# Fitting a nanobody to a Streptomyces DUF5954 protein

The surface this nanobody covers, on a DUF5954 family protein from an unclassified Streptomyces, has two parts. One is a helical face that mixes charged and nonpolar side chains. Beside it lies a patch of strands and loops, where greasy residues sit among arginines.

Target sequence: MSDHDETAGSRSAFDEEARQVLATGAREEKLRRRYPIESTSFERTRMAPYTAYAAMVLEGAGWRQMFPAQPSEDEARLDLAAVLRGTTEHPQVTAVRYTQAADAVENGADQVVLGERVYRIVRVEQTVVMTEYGPEPPQGTDCPFPEEFDDRESEH

Starting nanobody: DVQLVESGGGLVQAGGSLGLSCAASGTIYKILSMGWYRQAPGKQREMVATSYTDRSTSYADSAKGRFTISRDNAKNTVYLQMNSLKPEDTAVYYCNYLELVEPPFAEKYWGQGTQVTVSS

A model of the two together, with the target as the first chain:
């Protein structure tokens, strides 16, 4: 029987609240054990926005992105075509060749070559690293590439 | 620092017409293209019309024959004349400019959008 001077209903509500707090704590600890932050198993999984498009240009030994990625392949093709129509800079490549390349890109060509430059339409996918314990959290070694962005004075 | 300001949107009955304009301000080196895009609720943004620096144009199939893009280079302004409007043209219309930064690299600017509503 109740050993309180309080009403039975008040004591009963107090006992139920205590049980709920303990059960919640037990569920929380079980979840913490099931989903540790550190893992040795990794794979990449696409995230929304799942697919975007851009163009890249090969200059020397490296590929560089020409404009921000966009959700539509057609938008990326139009932007590459606009660049080609507006930048007839190579002394040995005629304006007609640039226009023909722009037309080809709009009509489905994924690559064109003009002078020493290779231009390519690319698919861009955003991914998260997945572990056996869930998505990977930020890492201390993450670098927005890198020191150049952390010290922009040296990135020139 | 390029800022784009659209105007001309509004409510119109099916079969009607609207003219949109988009003016760019700030320092602009070289405009490679000026375009109009639209986005209806729950849909992806789509190209409507694009005008290139070489005077060529591209139109979405849904806009051909009804919409006309034009530009005033002295004012850095692009226009979209929309005729024979249909309820399915209802969307927020965005202008964009593609600006040359350093060949062959470019940057894209977007306006904040103007609502076009076509009632039946």
């Amino acid at each position: 029987m109740s050993d309180h001077d309080e009403t039975a209903g008040s004591r009963s509500a107090f006992d139920e609240e205590a049980r709920q707090v303990l059960a919640t704590g037990a569920r929380e600890e079980k979840l913490r054990r099931r989903y540790p932050i550190e893992s040795t198993s990794f794979e990449r999984t696409r995230m929304a926005p799942y697919t975007a498009y851009a163009a890249m240009v090969l200059e020397g030994a490296g590929w560089r992105q020409m404009f921000p990625a966009q959700p539509s392949e057609d938008e990326a093709r139009l932007d590459l075509a606009a660049v080609l129509r507006g930048t007839t800079e190579h002394p040995q490549v005629t304006a007609v060749r640039y226009t023909q390349a722009a037309d080809a890109v709009e009509n489905g060509a994924d690559q064109v070559v003009l002078g020493e430059r290779v231009y390519r339409i690319v698919r861009v996918e955003q991914t998260v690293v997945m572990t056996e314990y869930g998505p990977e959290p930020p890492q201390g070694t993450d670098c927005p590439f890198p020191e150049e962005f952390d010290d922009r004075e040296s990135e020139h | 620092d390029v800022q784009l300001v659209e105007s001309g949107g509004g409510l119109v009955q099916a079969g009607g017409s609207l003219g949109l304009s988009c003016a760019a301000s700030g320092t602009i080196y070289k405009i490679l293209s000026m375009g109009w895009y639209r986005q209806a609720p729950g849909k992806q943004r789509e190209m409507v019309a694009t005008s290139y620096t070489d005077r060529s144009t591209s139109y979405a199939d849904s806009a051909k024959g009804r919409f006309t893009i034009s530009r005033d280079n002295a004012k850095n302004t692009v226009y979209l004349q929309m005729n024979s409007l249909k309820p399915e043209d209802t969307a927020v219309y965005y202008c964009n400019y593609l600006e040359l930064v350093e060949p062959p690299f470019a940057e894209k600017y977007w306006g904040q959008g103007t609502q076009v509503t076509v009632s039946s």

Numbering runs sequentially along each chain, with no antibody scheme. At the start, the binder's framework meets target E75 and L78, while its CDR1 and CDR2 loops cover target A82, V83, R85 and G86. CDR3 reaches from target D79 across to V57, M66 and R117.

The structures here are computed, and every verdict on binding is a prediction drawn from them, with nothing measured. Each round tries a mutation on the working design, the best one so far.

1. F105Y is predicted to weaken binding. This CDR3 phenylalanine lies against target V57, R64, Q65 and M66. Tyrosine keeps those contacts and adds a hydrogen bond to target E59, while binder K108 loses its packing against target Q70. The new bond may not repay the cost of taking a hydroxyl out of water.

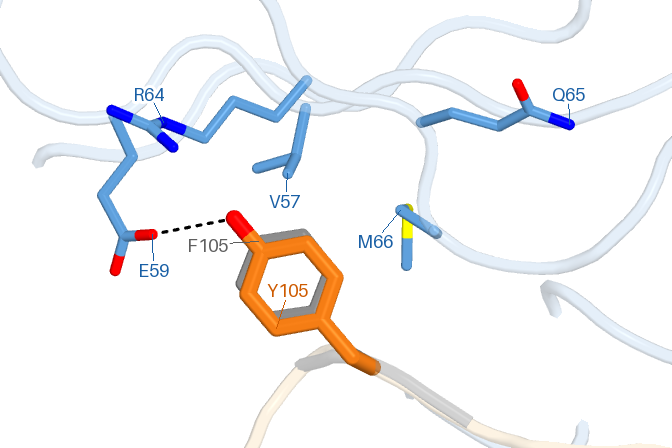
F105Y, with the old side chain in gray, the new one in orange, and target V57, E59, R64, Q65 and M66 in blue. Only one of the repeated predictions is pictured each time, with dashes for its possible hydrogen bonds; the discussion ignores those that don't recur across predictions.

2. P104R, next door in CDR3, is expected to hurt. Proline nestles against target V57, M66, R117 and Y119. Arginine trades that fit for a salt bridge to target E59 and brings its positive charge near target R117. Binder F105 also loses target V57 and R64, so both repulsion and poorer packing may contribute.

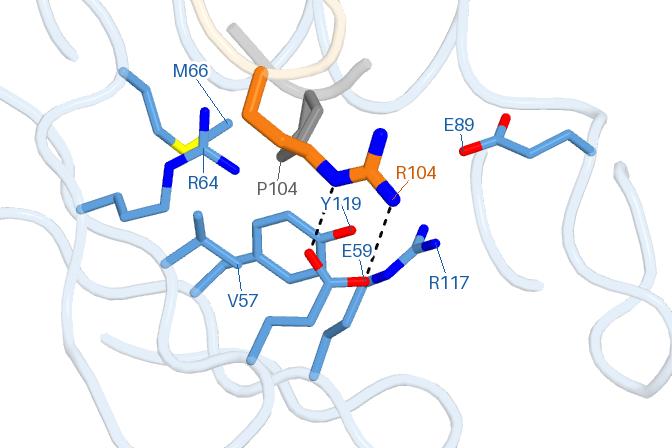
P104R among target residues including V57, E59, M66, R117 and Y119.

3. Y52P is predicted to be tolerated, with no gain, so tyrosine stays. In CDR2, its ring rests on target A82 and R85, and its hydroxyl bonds to target E106. Proline makes no lasting contact, and binder D54 loses target R85. Binder R55 gains a salt bridge to target D103, which may compensate.

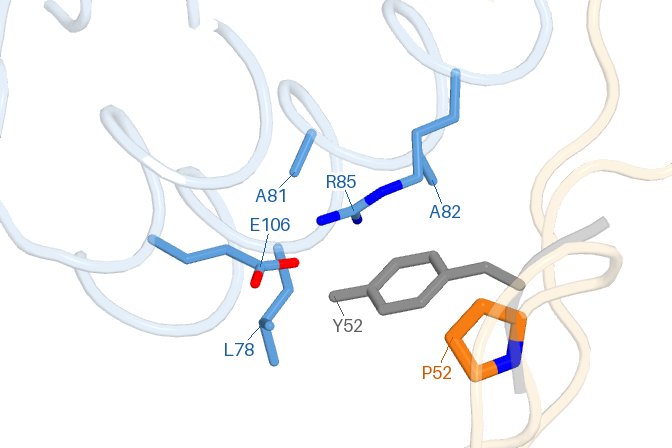
Y52P beside target L78, A81, A82, R85 and E106.

4. With L32M, the nanobody is predicted to bind worse. Both side chains at this CDR1 position touch target A82, V83 and G86, but binder Y52 loses its hydrogen bond to target E106. Branched leucine may suit these small residues better than a more flexible methionine does.

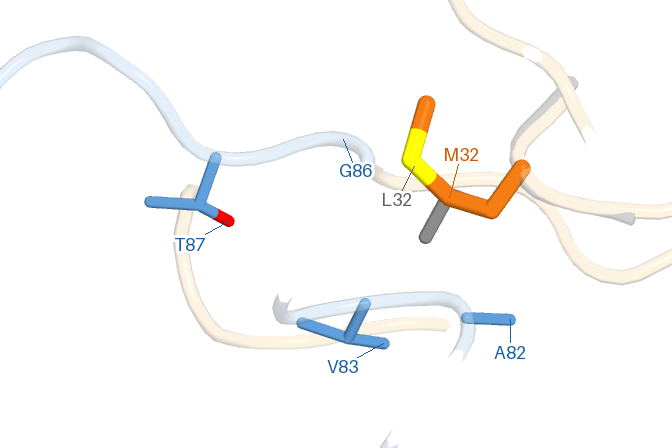
L32M with target A82, V83, G86 and T87.

5. T50V leaves predicted binding about the same and is not kept. The CDR2 threonine has no stable contact with the target, and the similarly sized valine only grazes target L78, apparently too lightly to matter.

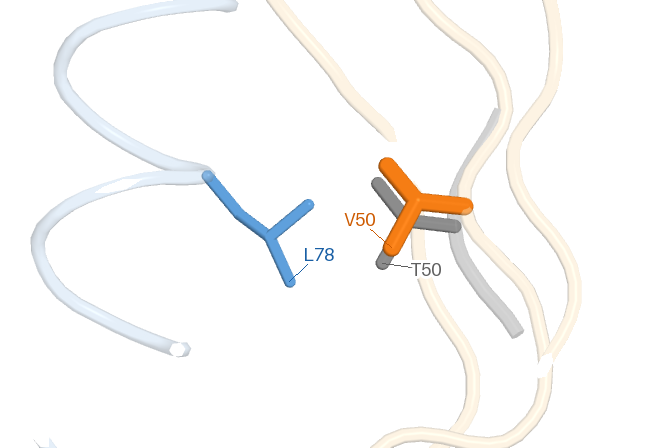
T50V near target L78.

6. L98A makes the design less likely to bind, by the model. The CDR3 leucine leans on target D79, a contact alanine does not keep. The nanobody shifts and picks up other contacts, but its framework residues Y37 and R45 lose target E75, and its M47 loses target L78. Leucine's bulk may help seat the binder on the helix.

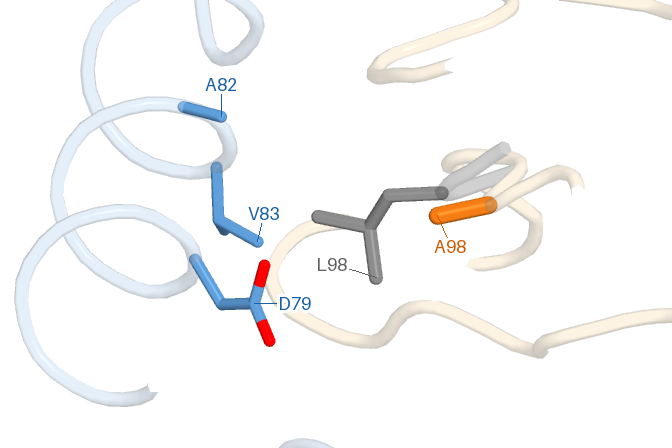
L98A with target D79, A82 and V83.

7. A106L is predicted to be severely damaging. This CDR3 alanine forms a backbone-to-backbone hydrogen bond with target M66. With leucine, the model cannot place the nanobody reliably, so there are no new contacts to read. Plausibly, backbones this close leave little room for a large side chain.

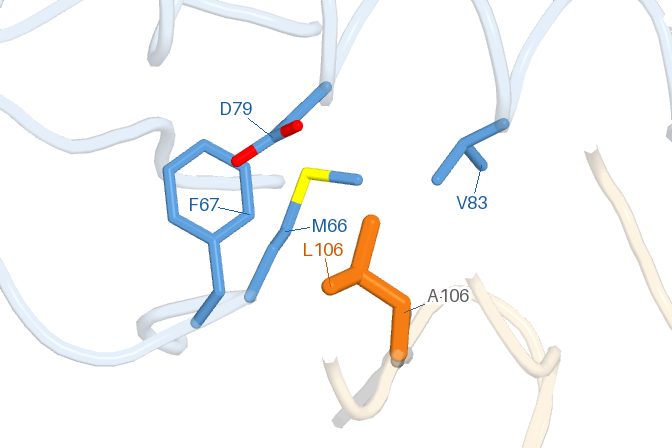
A106L alongside target M66, F67, D79 and V83.

8. L98N is expected to hurt binding. Asparagine only brushes target D79, and the nanobody shifts with the same framework losses at target E75 and L78 as in round 6. Asparagine is nearer leucine's size than alanine is, which suggests that nonpolar character matters along with bulk.

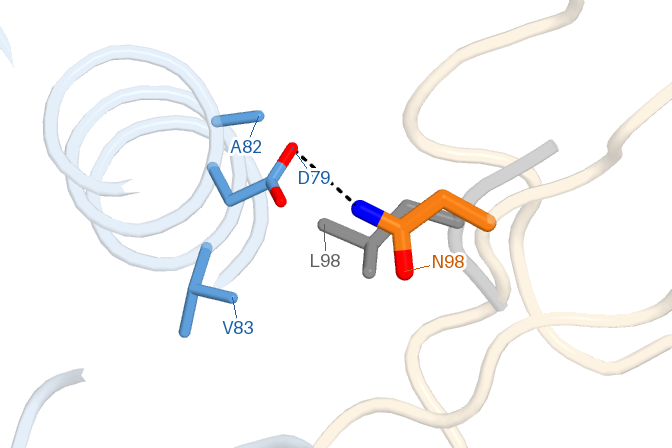
L98N with target D79, A82 and V83.

9. F105V is predicted to bind worse. Valine loses target V57 and only skims R64, Q65 and M66, while binder P104 comes away from target M66 and Y119. Being hydrophobic seems insufficient without the reach and flat face of the ring.

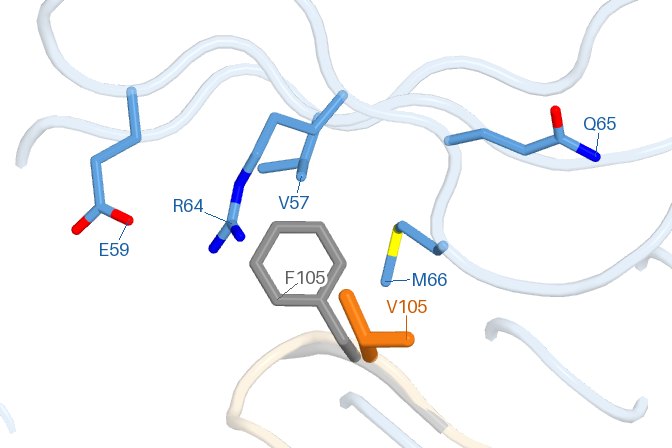
F105V beside target V57, E59, R64, Q65 and M66.

10. S58K is predicted to strengthen binding. The short CDR2 serine hardly reaches target L78 and E106. Lysine lies along the first and forms a salt bridge with the second, a natural match for a hydrocarbon stem with a positive tip. Binder Y52 also settles against target A81 and E106. K58 joins the working design.

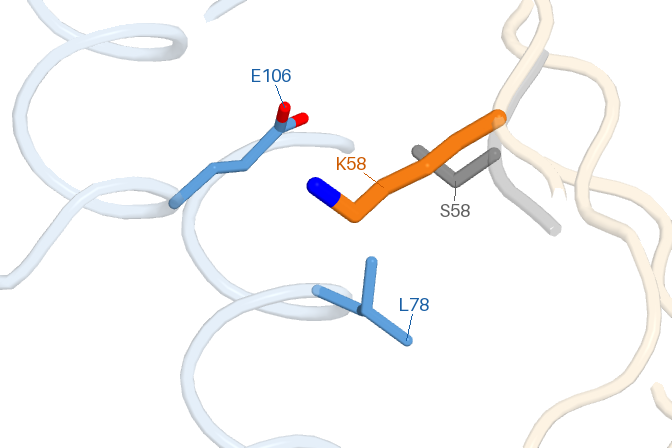
S58K with target L78 and E106.

11. P104D is predicted to be tolerated but no better, and proline stays. Aspartate gives up target V57 and M66, keeps touching Y119, and gains a hydrogen bond to it and a salt bridge to R117. Binder E102 also pairs with target R64. These polar gains seem to balance the losses, which include binder K30's hydrogen bond to target G86.

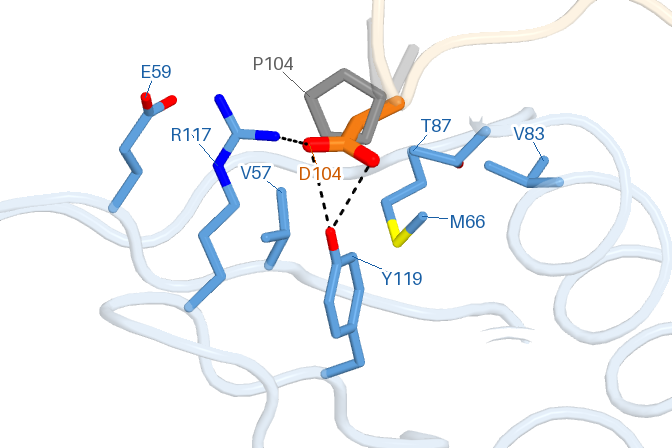
P104D among target residues including V57, M66, R117 and Y119.

12. For F105G, the prediction is weaker binding. Without a side chain, the position keeps only faint contact with target R64 and M66, and binder P104 loses target Y119. The backbone of binder E102 and P103 forms new hydrogen bonds to target R64, apparently too little to replace the ring.

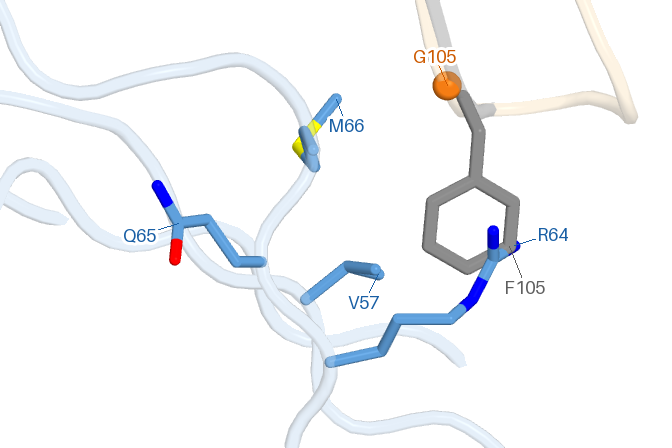
F105G with target V57, R64, Q65 and M66.

13. P104M is less likely to bind than the working design, by the model. Methionine still meets target V57, R117 and Y119 but misses M66. Binder F105 loses target V57, and binder K30 its bond to target G86. Proline's rigidity may shape the loop, and methionine offers no favorable charge in exchange.

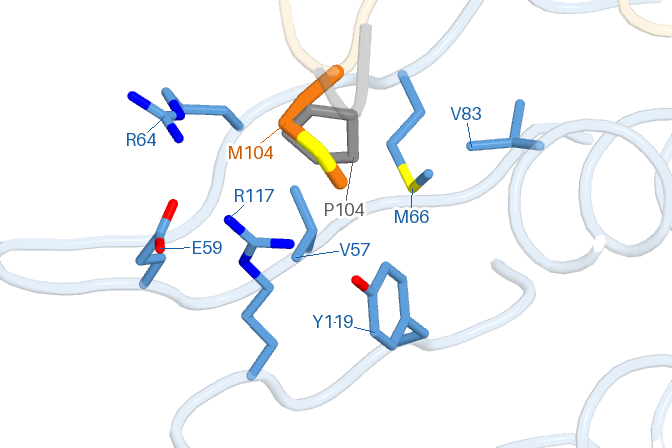
P104M among target residues including V57, M66, R117 and Y119.

14. L32Q is predicted to be damaging. Glutamine replaces leucine's fit against target A82, V83 and G86 with a hydrogen bond to the A82 backbone. Binder K30 loses its bond to target G86, and binder Y52 its packing against target A81 and E106. A polar amide seems a poor match for this nonpolar spot.

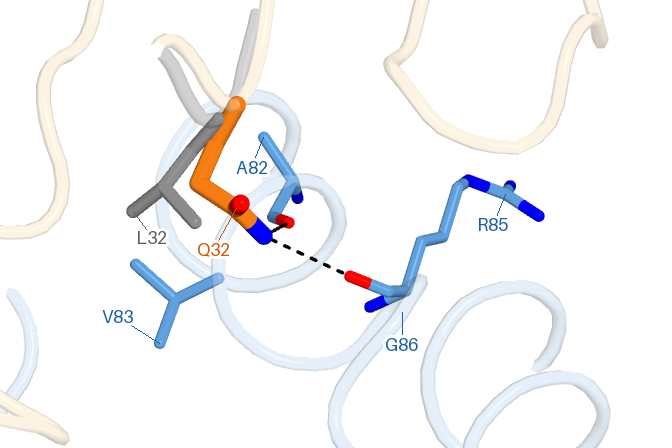
L32Q beside target A82, V83, R85 and G86.

15. P103D is expected to help. This CDR3 proline makes only glancing contact with target E89 and R117. Aspartate forms a salt bridge with that arginine and leaves the other contacts intact. Unlike round 11, the charge pair costs no packing, which probably explains the difference. The working design now carries D103 along with K58.

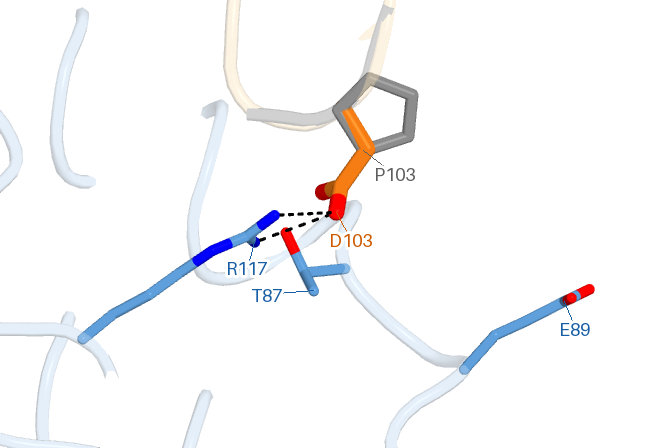
P103D with target T87, E89 and R117.

16. D54G makes little difference to predicted binding and is not carried forward. Glycine removes this CDR2 aspartate's salt bridge to target R85. Elsewhere, binder R45 loses its salt bridge to target E75, while binder Y37 gains a hydrogen bond there and binder Y52 meets target L78. The contacts do not clearly explain why this comes out even.

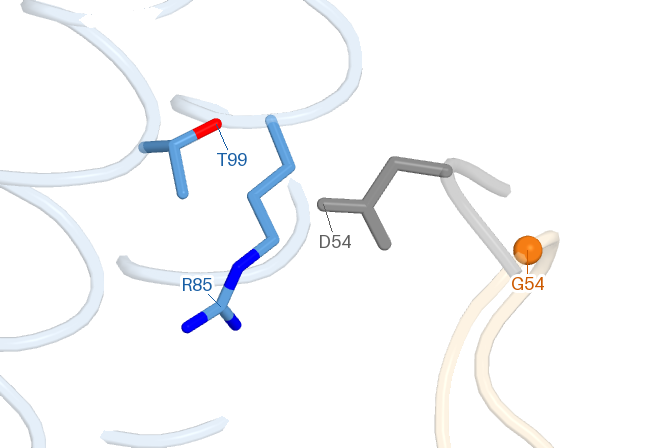
D54G near target R85 and T99.

17. F105S is predicted to weaken binding sharply. Serine hydrogen bonds to target R64 but abandons the ring's broad contact with the V57 and M66 patch, and binder Y52 loses packing against target A81 and E106. The missing ring is the likely cause, though the contacts leave unclear why the drop is larger than with glycine.

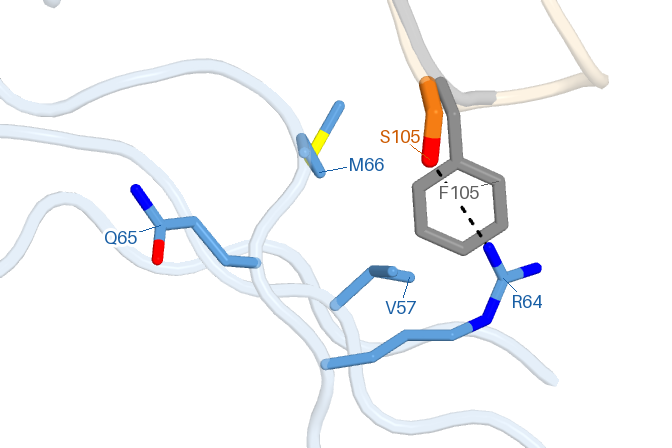
F105S with target V57, R64, Q65 and M66.

The best design overall is S58K/P103D. It is predicted to bind better than the starting nanobody, and its interface is modeled with moderate confidence.

Final nanobody: DVQLVESGGGLVQAGGSLGLSCAASGTIYKILSMGWYRQAPGKQREMVATSYTDRSTKYADSAKGRFTISRDNAKNTVYLQMNSLKPEDTAVYYCNYLELVEDPFAEKYWGQGTQVTVSS

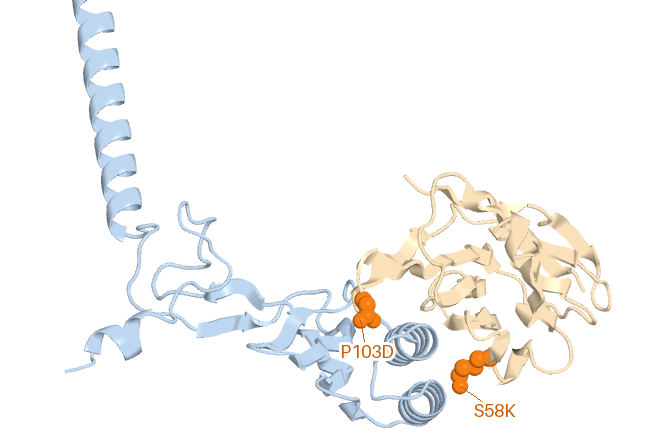
The final complex, with the target in pale blue, the binder in pale orange and the S58K/P103D side chains as orange spheres.

On the target's strand and loop patch, the predictions favor a closely fitted CDR3. Binder position 105 wants phenylalanine against target V57, R64, Q65 and M66, since tyrosine, valine, glycine and serine all fare worse. Binder 106 does far better as a small alanine than as leucine. At binder 104, proline fits and aspartate is tolerated, while arginine and methionine are expected to hurt.

On the helical face, the predictions favor leucine at binder 32, against target A82 and V83, and at binder 98, against target D79. Binder positions 50, 52 and 54 each tolerate the one substitution tried.

The predicted gains come from placing complementary charges where the binder had little contact to lose: lysine at 58 for target E106, and aspartate at 103 for target R117. The things to avoid, by the model, are positive charge beside target R117, bulk at binder 106, and trading a well-seated ring or leucine for a lone hydrogen bond.